# Shaping a nanobody against dynein light chain

Our target is a eukaryotic dynein light chain, a small subunit of the dynein motor complex. The site combines one face of a helix, a nearby strand, adjoining loops and the start of the chain.

Target sequence: MSKHHEFNINADMTKEMQEEARNLVIQAFETESLENGVASFVKREFQKKYKGIWHCVVGKNFGSFVTHEMKGYIYMTWGPLSILLWKTVT

The binder is a 120-residue nanobody, which starts as: QVQLQESGGGLVQPGGSLRLSCAASGFTFSKVIMYWVRQAPEKGLEWVSTIRKDGITTYYKDSVKGRFTVSRDNAKNTLYLQMNSLKPEDAAQYYCATFLREGGGLHAYRGQGTQVTVSS

In silico complex, binder last:
């Protein structure tokens, strides 16, 4: 299956939300020149569409450990990027 | 109709060079990112390189950095991969690819690929 072979995803998130996160990453990467610009775009658009406070980190290679709400976590890799997006109560 | 057609593959000796081309049609080439992936027999697809729509900002898998150069000509709707100092581990079917938003979703597209074989 030639699904989204460029994404490797580890998530606690609905399939709909995972698709939206993936789409926003692609859209942001097409329009943003810096990784923090990608992170800012993804965080803002996700927060507009879904309830809660969302956070996003974008980079090439990083370790992470975060506390997140249920159904509010995705880590994905795509080409040169690693993307962490997660939800908190505040 | 989206079409991506790779060409320029072939048989080369280690240390040789090849230049791959990808002719694109059926979408606005200049407005999307383009990338190269490759697949060796019985292995998964492997990302190789990405180029942004500006034709300037590029990214490479570490193992090909310094040897491969991705470029694009937006006027000709063509993506290129210059491959120098080829190694046996570079042998694979090479595909150009993109993501397009169609209908309610984002879809991955790639061509039929072009074969790169590296042997003495």
């Amino acid at each position: 299956m030639s699904k989204h072979h460029e994404f490797n995803i580890n998530a606690d998130m609905t399939k709909e939300m995972q698709e939206e996160a993936r789409n926003l990453v692609i859209q942001a990467f097409e329009t943003e020149s810096l990784e923090n610009g990608v992170a800012s775009f993804v965080k803002r658009e996700f927060q507009k569409k879904y309830k809660g406070i969302w956070h996003c980190v974008v980079g090439k290679n990083f370790g992470s450990f975060v506390t997140h709400e249920m159904k509010g976590y995705i880590y994905m890799t795509w080409g040169p990027l690693s993307i962490l997006l997660w939800k908190t109560v505040t | 109709q989206v079409q991506l057609q790779e060409s320029g593959g072939g048989l080369v000796q280690p240390g040789g060079s090849l230049r791959l081309s990808c002719a694109a049609s059926g979408f606005t080439f200049s407005k999307v990112i383009m990338y190269w992936v490759r697949q060796a027999p019985e292995k998964g697809l492997e990302w190789v390189s990405t180029i942004r729509k500006d034709g300037i900002t590029t990214y490479y898998k570490d193992s090909v950095k310094g040897r491969f150069t991705v470029s694009r000509d937006n006027a000709k709707n063509t993506l290129y991969l210059q491959m120098n100092s080829l190694k046996p581990e570079d042998a694979a079917q090479y595909y150009c690819a993109t993501f397009l938003r169609e209908g309610g979703g984002l879809h991955a597209y790639r061509g039929q690929g072009t074969q790169v074989t590296v042997s003495s």

Residues are numbered sequentially along each chain, without an antibody numbering scheme. None of these binders has been made or tested, so every structure and outcome is a prediction. Each variant is compared with the parent sequence, meaning the best design so far.

## 1. Phe99Tyr

In the binder's third binding loop, CDR3, Phe99 rests against target Ile26 and Trp78. Does the Phe99Tyr variant bind more tightly than the parent sequence?

Yes, it is predicted to. Tyrosine keeps both contacts, reaches target His5 and hydrogen-bonds to Trp78, although binder Leu106 leaves target Asn23. The hydroxyl probably adds a polar attachment while the ring preserves the packing. We carry Tyr99 forward.

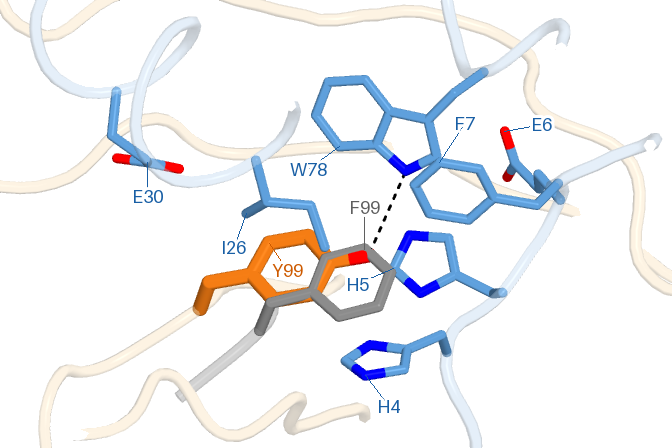
Phe99Tyr near target His5, Ile26 and Trp78, with the old side chain gray, the new one orange and target residues blue. Here and below, any dashes link polar atoms that lie close in one sampled model; the text goes by what most predictions agree on, which may be fewer bonds.

## 2. Gly105Asp+Leu106Tyr

Further along CDR3, Gly105 has no stable partner and Leu106 touches target Ile26. If we make Gly105Asp+Leu106Tyr, do we lose affinity?

No, predicted affinity rises greatly. Tyr106 lies along the target helix at Ile26, Gln27 and Glu30, and its backbone hydrogen-bonds to Asn23. Binder Ala108 gains a backbone hydrogen bond with target Lys3. The wider contact may outweigh Asp105 sitting near the similarly charged target Glu20, but we cannot credit either mutation alone. Both join the parent sequence.

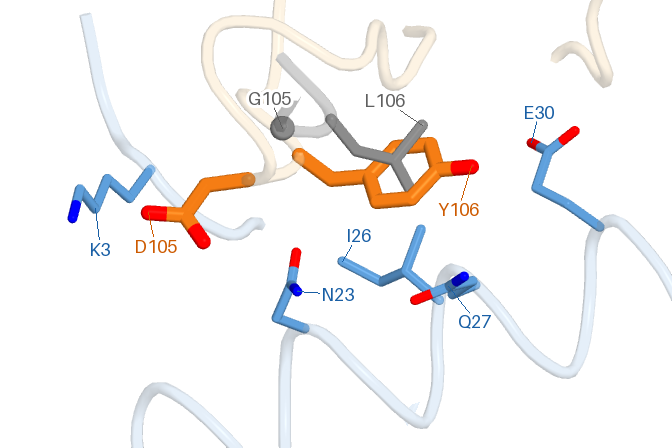
Gly105Asp+Leu106Tyr with target Lys3, Asn23, Ile26, Gln27 and Glu30.

## 3. Tyr59Arg

Tyr59, in CDR2, lies against target Phe29 and Pro80. Were the binder to carry Tyr59Arg, how would it fare?

Far worse, by prediction. The variant cannot be placed reliably on the target, so we have no new contacts to read. A flexible, charged side chain is plausibly a poor substitute for a ring on this nonpolar patch. We keep Tyr59.

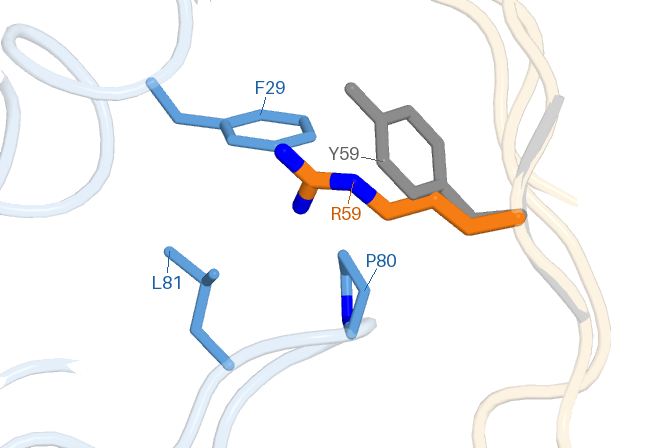
Tyr59Arg laid onto the parent's pose, beside target Phe29, Pro80 and Leu81.

## 4. Arg52Trp+Tyr59Phe

CDR2's Arg52 leans on target Phe29 and hydrogen-bonds to the backbone of Phe29 and Glu32, while binder Tyr59 covers target Phe29 and Pro80. Is Arg52Trp+Tyr59Phe predicted to be the better binder?

No, it is predicted to be much worse. The pose shifts, Trp52 touches Phe29 without the hydrogen bonds, and Phe59 only grazes Pro80. Losing those bonds probably hurts, though this pair cannot tell us each mutation's share. Neither is kept.

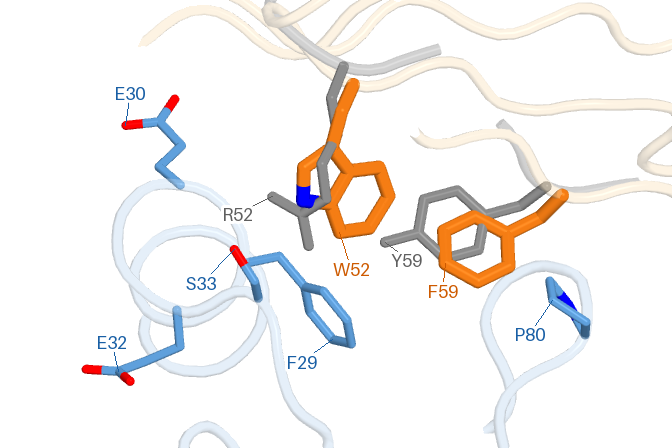
Arg52Trp+Tyr59Phe with target Phe29, Glu32 and Pro80.

## 5. Ile33Lys

In CDR1, Ile33 sits against target Phe29 and Glu30. Would you classify binding after Ile33Lys as increased, decreased or unchanged?

Sharply decreased, in the prediction, and no dependable pose emerges. Lysine might seem a natural partner for Glu30, but the likely cost is putting a charge where a hydrophobic side chain covers Phe29. The parent sequence stands.

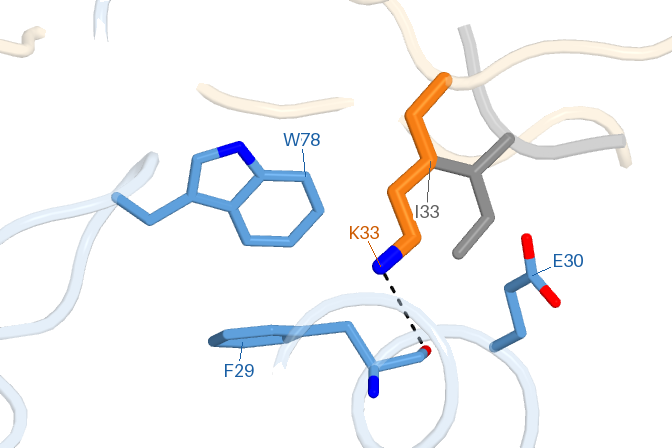
Ile33Lys with target Phe29, Glu30 and Trp78.

## 6. Arg52Leu

Binder Arg52 both touches target Phe29 and hydrogen-bonds to the target backbone. Does the Arg52Leu variant bind more tightly than the parent sequence?

No, it is expected to bind less tightly. Leucine still meets Phe29, but its side chain cannot donate hydrogen bonds, and binder Tyr35 and Thr50 lose their own contact with Phe29. Nonpolar contact alone seems insufficient here, so arginine stays.

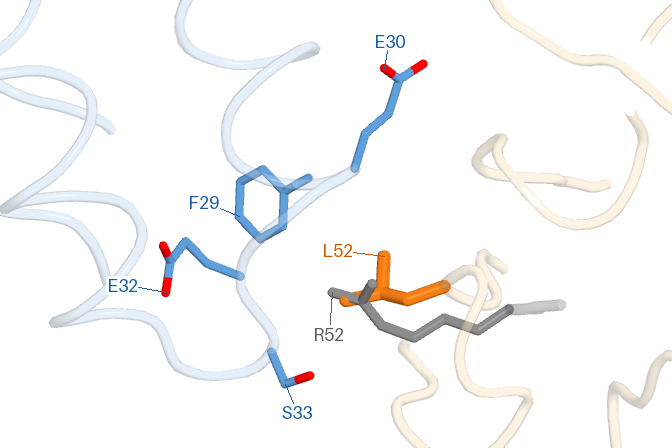
Arg52Leu beside target Phe29, Glu30, Glu32 and Ser33.

## 7. Tyr109His

Tyr109, at the end of CDR3, touches target Met1. If we make Tyr109His, do we lose affinity?

No, computed affinity is about the same. His109 finds no lasting partner, and binder Tyr99 and Ala108 give up contacts around target Lys3 and His4. Perhaps this end of the target is flexible enough that those contacts are worth little. With no gain, we retain Tyr109.

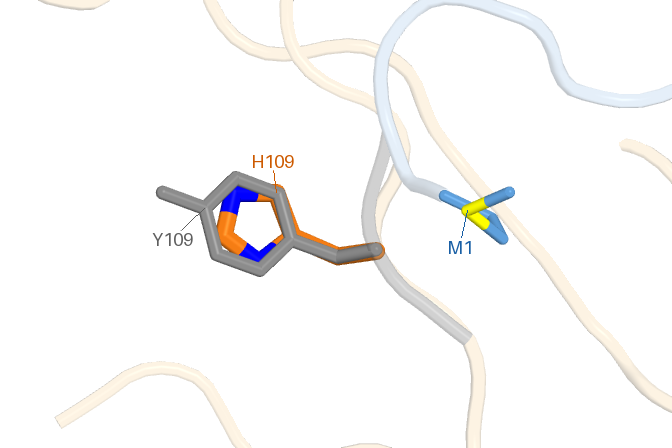
Tyr109His next to target Met1.

## 8. Thr50Phe+Arg101His

CDR2's Thr50 contacts target Phe29, while CDR3's Arg101 just brushes target Gln27. How would a binder carrying Thr50Phe+Arg101His fare?

It is predicted to fare worse than the parent sequence. Phe50 spreads over target Phe29, Trp78, Gly79 and Pro80, while His101 makes no consistent contact. Binder Tyr35 trades Phe29 and Trp78 for target Glu6. The new ring may crowd its neighbours, but either mutation could be responsible, and we drop both.

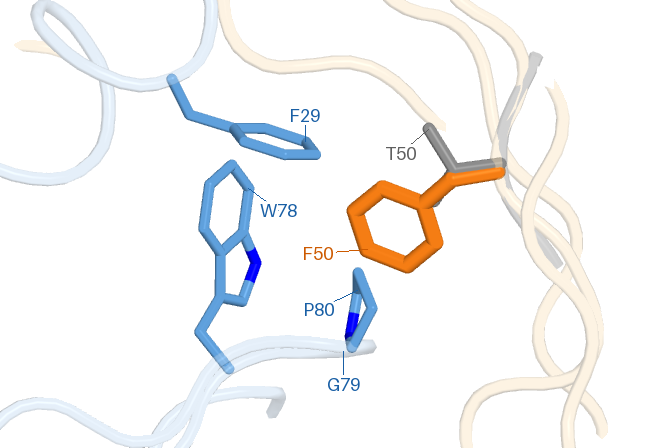
Thr50Phe among target Phe29, Trp78, Gly79 and Pro80.

## 9. Lys53Arg

Lys53, in CDR2, scarcely reaches target Glu30. Is Lys53Arg predicted to be the better binder?

No, the prediction is comparable. Arg53 forms a salt bridge with Glu30 and a hydrogen bond to its backbone, while binder Tyr99 and Ala108 lose hydrogen bonds to target His5 and Lys3. Gains and losses may simply cancel. We stay with Lys53.

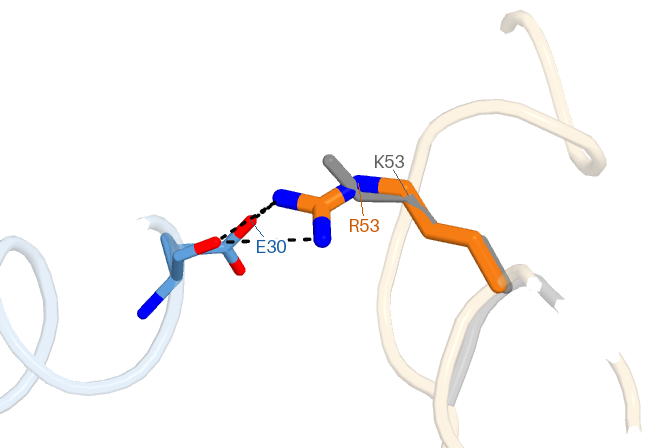
Lys53Arg beside target Glu30.

## 10. Ala97Val+Gly104Pro

In CDR3, Ala97 and Gly104 make only glancing contact with target His5 and Asn23, respectively. Is binding increased, decreased or unchanged by Ala97Val+Gly104Pro?

Essentially unchanged, as modelled. Val97 meets target Glu6, and Pro104 still only skims Asn23. Binder Asp105 gains a hydrogen bond to Asn23, but bonds to target Lys3 and His5 disappear. This looks like an even trade, and neither mutation is adopted.

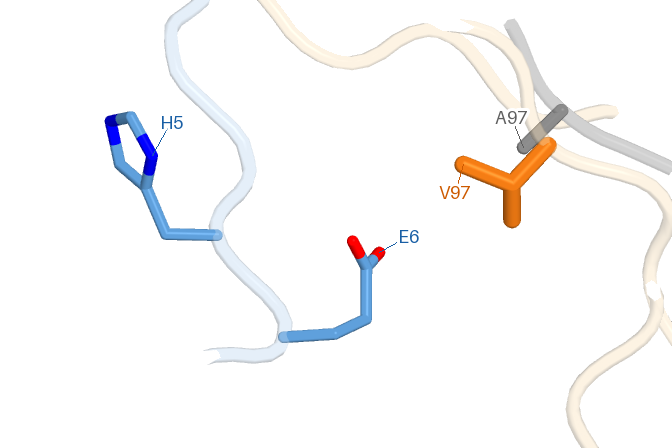
Ala97Val with target His5 and Glu6.

## 11. Tyr59Thr

Recall that binder Tyr59 spans target Phe29 and Pro80. Does the Tyr59Thr variant bind more tightly than the parent sequence?

No, its predicted binding is far weaker. Threonine loses Phe29 and hardly reaches Pro80. It offers a hydroxyl, as tyrosine does, but apparently that cannot replace the ring's reach and flat surface. Tyr59 remains.

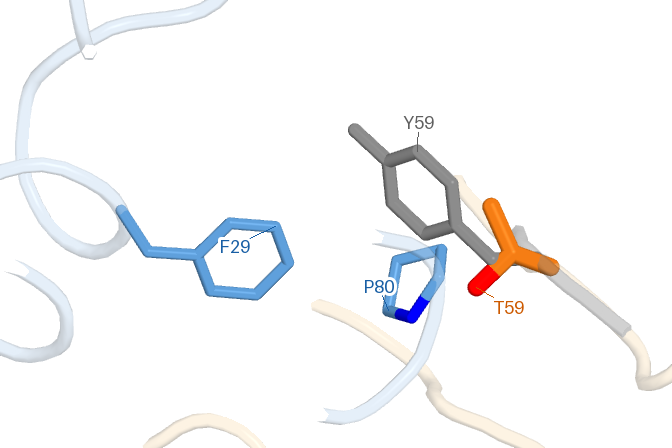
Tyr59Thr with target Phe29 and Pro80.

## 12. Arg52Trp

Binder Arg52 holds the backbone of target Phe29 and Glu32. If we make Arg52Trp by itself, do we lose affinity?

Yes, predicted affinity falls steeply. Tryptophan touches target Phe29, Ser33 and Val38 but makes neither backbone bond, and binder Tyr35 and Thr50 come away from Phe29. As with leucine, the missing bonds probably matter, and the extra bulk may compound the loss. This mutation alone could account for variant 4's result. We keep Arg52.

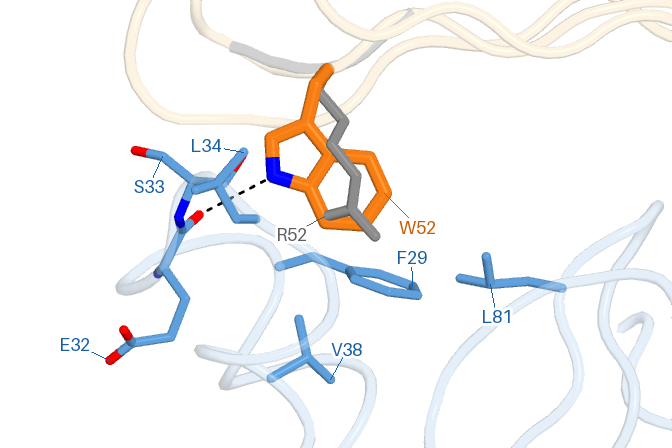
Arg52Trp, with the parent laid onto the variant's pose, near target Phe29, Glu32, Ser33 and Val38.

## 13. Tyr59Val

Valine is nonpolar, like the target Phe29 and Pro80 that binder Tyr59 touches. Were the binder to carry Tyr59Val, how would it fare?

The prediction is much worse than for the parent sequence. Val59 keeps Pro80 but misses Phe29, and binder Asp62 loses a salt bridge to target Lys60. Hydrophobicity seems inadequate without the size to bridge both residues. The mutation is set aside.

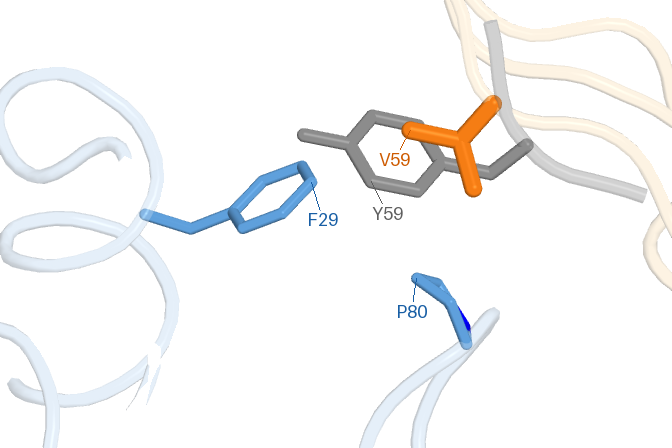
Tyr59Val with target Phe29 and Pro80.

## 14. Ile33Val

Ile33Val trims one carbon from a binder side chain that touches target Phe29 and Glu30. Is this variant predicted to be the better binder?

No, it is predicted to be worse. Val33 retains Glu30 but no longer reaches Phe29, which suggests that the shorter side chain leaves useful space unfilled. The parent sequence is unchanged.

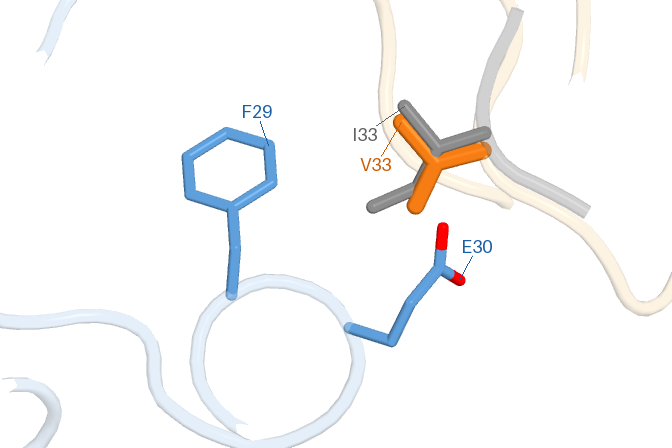
Ile33Val beside target Phe29 and Glu30.

## 15. Ile33Phe

Ile33Phe puts a ring where the binder's isoleucine meets target Phe29 and Glu30. Would you call binding increased, decreased or unchanged?

Increased, according to the prediction. Phe33 keeps both partners, adds target Ile26 and Trp78, and makes a backbone hydrogen bond to Glu30. Binder Tyr35 moves from Phe29 and Trp78 to a hydrogen bond with target Glu6. Taken with lysine and valine, this suggests a hydrophobic space that rewards fuller occupation. We carry Phe33 forward.

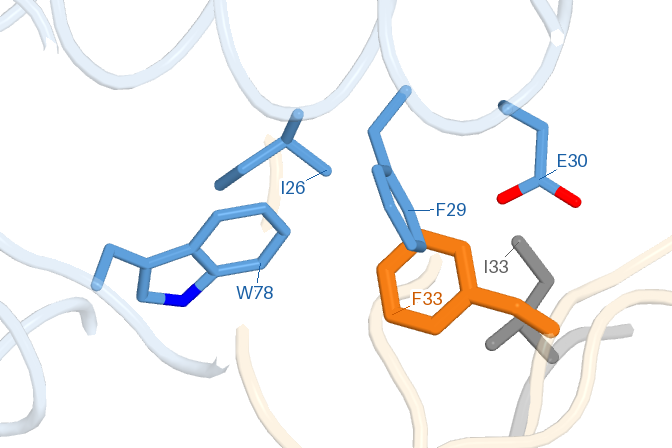
Ile33Phe with target Ile26, Phe29, Glu30 and Trp78.

## 16. Tyr99Glu

Binder Tyr99 now rests on target His4, Ile26 and Trp78 and hydrogen-bonds to Glu6. Does the Tyr99Glu variant bind more tightly than the parent sequence?

No, it is modelled to bind less tightly. Glu99 touches Ile26 and hydrogen-bonds to target His5, but loses His4, Glu6 and Trp78. An aromatic ring probably suits Trp78 better, and a negative charge may be unwelcome near Glu6. We keep Tyr99.

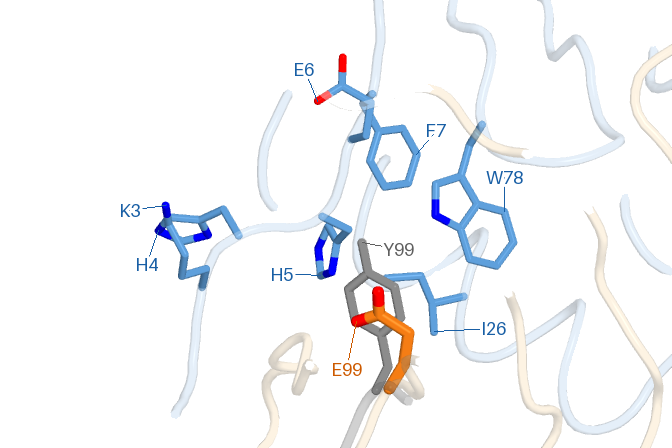
Tyr99Glu among target His4, His5, Glu6, Ile26 and Trp78.

## What this target wants from a binder

The best design carries Ile33Phe+Phe99Tyr+Gly105Asp+Leu106Tyr. Its interface is confidently modelled, and it is predicted to bind far better than the start.

Final sequence: QVQLQESGGGLVQPGGSLRLSCAASGFTFSKVFMYWVRQAPEKGLEWVSTIRKDGITTYYKDSVKGRFTVSRDNAKNTLYLQMNSLKPEDAAQYYCATYLREGGDYHAYRGQGTQVTVSS

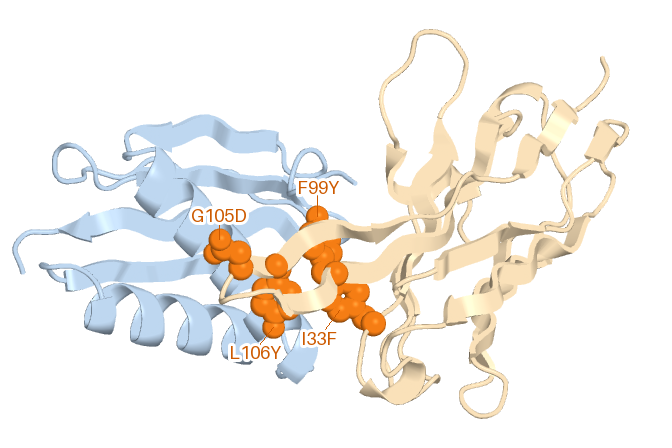
The whole final complex, with the target pale blue, the binder pale orange and side chains that differ from the start as orange spheres.

The predictions favor aromatic side chains over the target's nonpolar surface of Ile26, Phe29, Trp78 and Pro80. On the binder, that means phenylalanine at 33, tyrosine at 59 to span Phe29 and Pro80, and tyrosine at 99 to combine packing with hydrogen bonding. Whether Tyr59 needs its hydroxyl remains open. They also favor arginine at 52, bonded to the target backbone where the helix ends, and Asp105 with Tyr106 along that helix, a benefit seen only as a pair.

The changes tried at binder positions 53, 97, 104 and 109 make little predicted difference. The ones to avoid are a charged residue at 33, 59 or 99, a smaller one at 33 or 59, a hydrophobic replacement for Arg52, and the Thr50Phe+Arg101His combination. Added bulk appears most useful where it extends the packing while preserving the contacts of Arg52 and Tyr59 around target Phe29.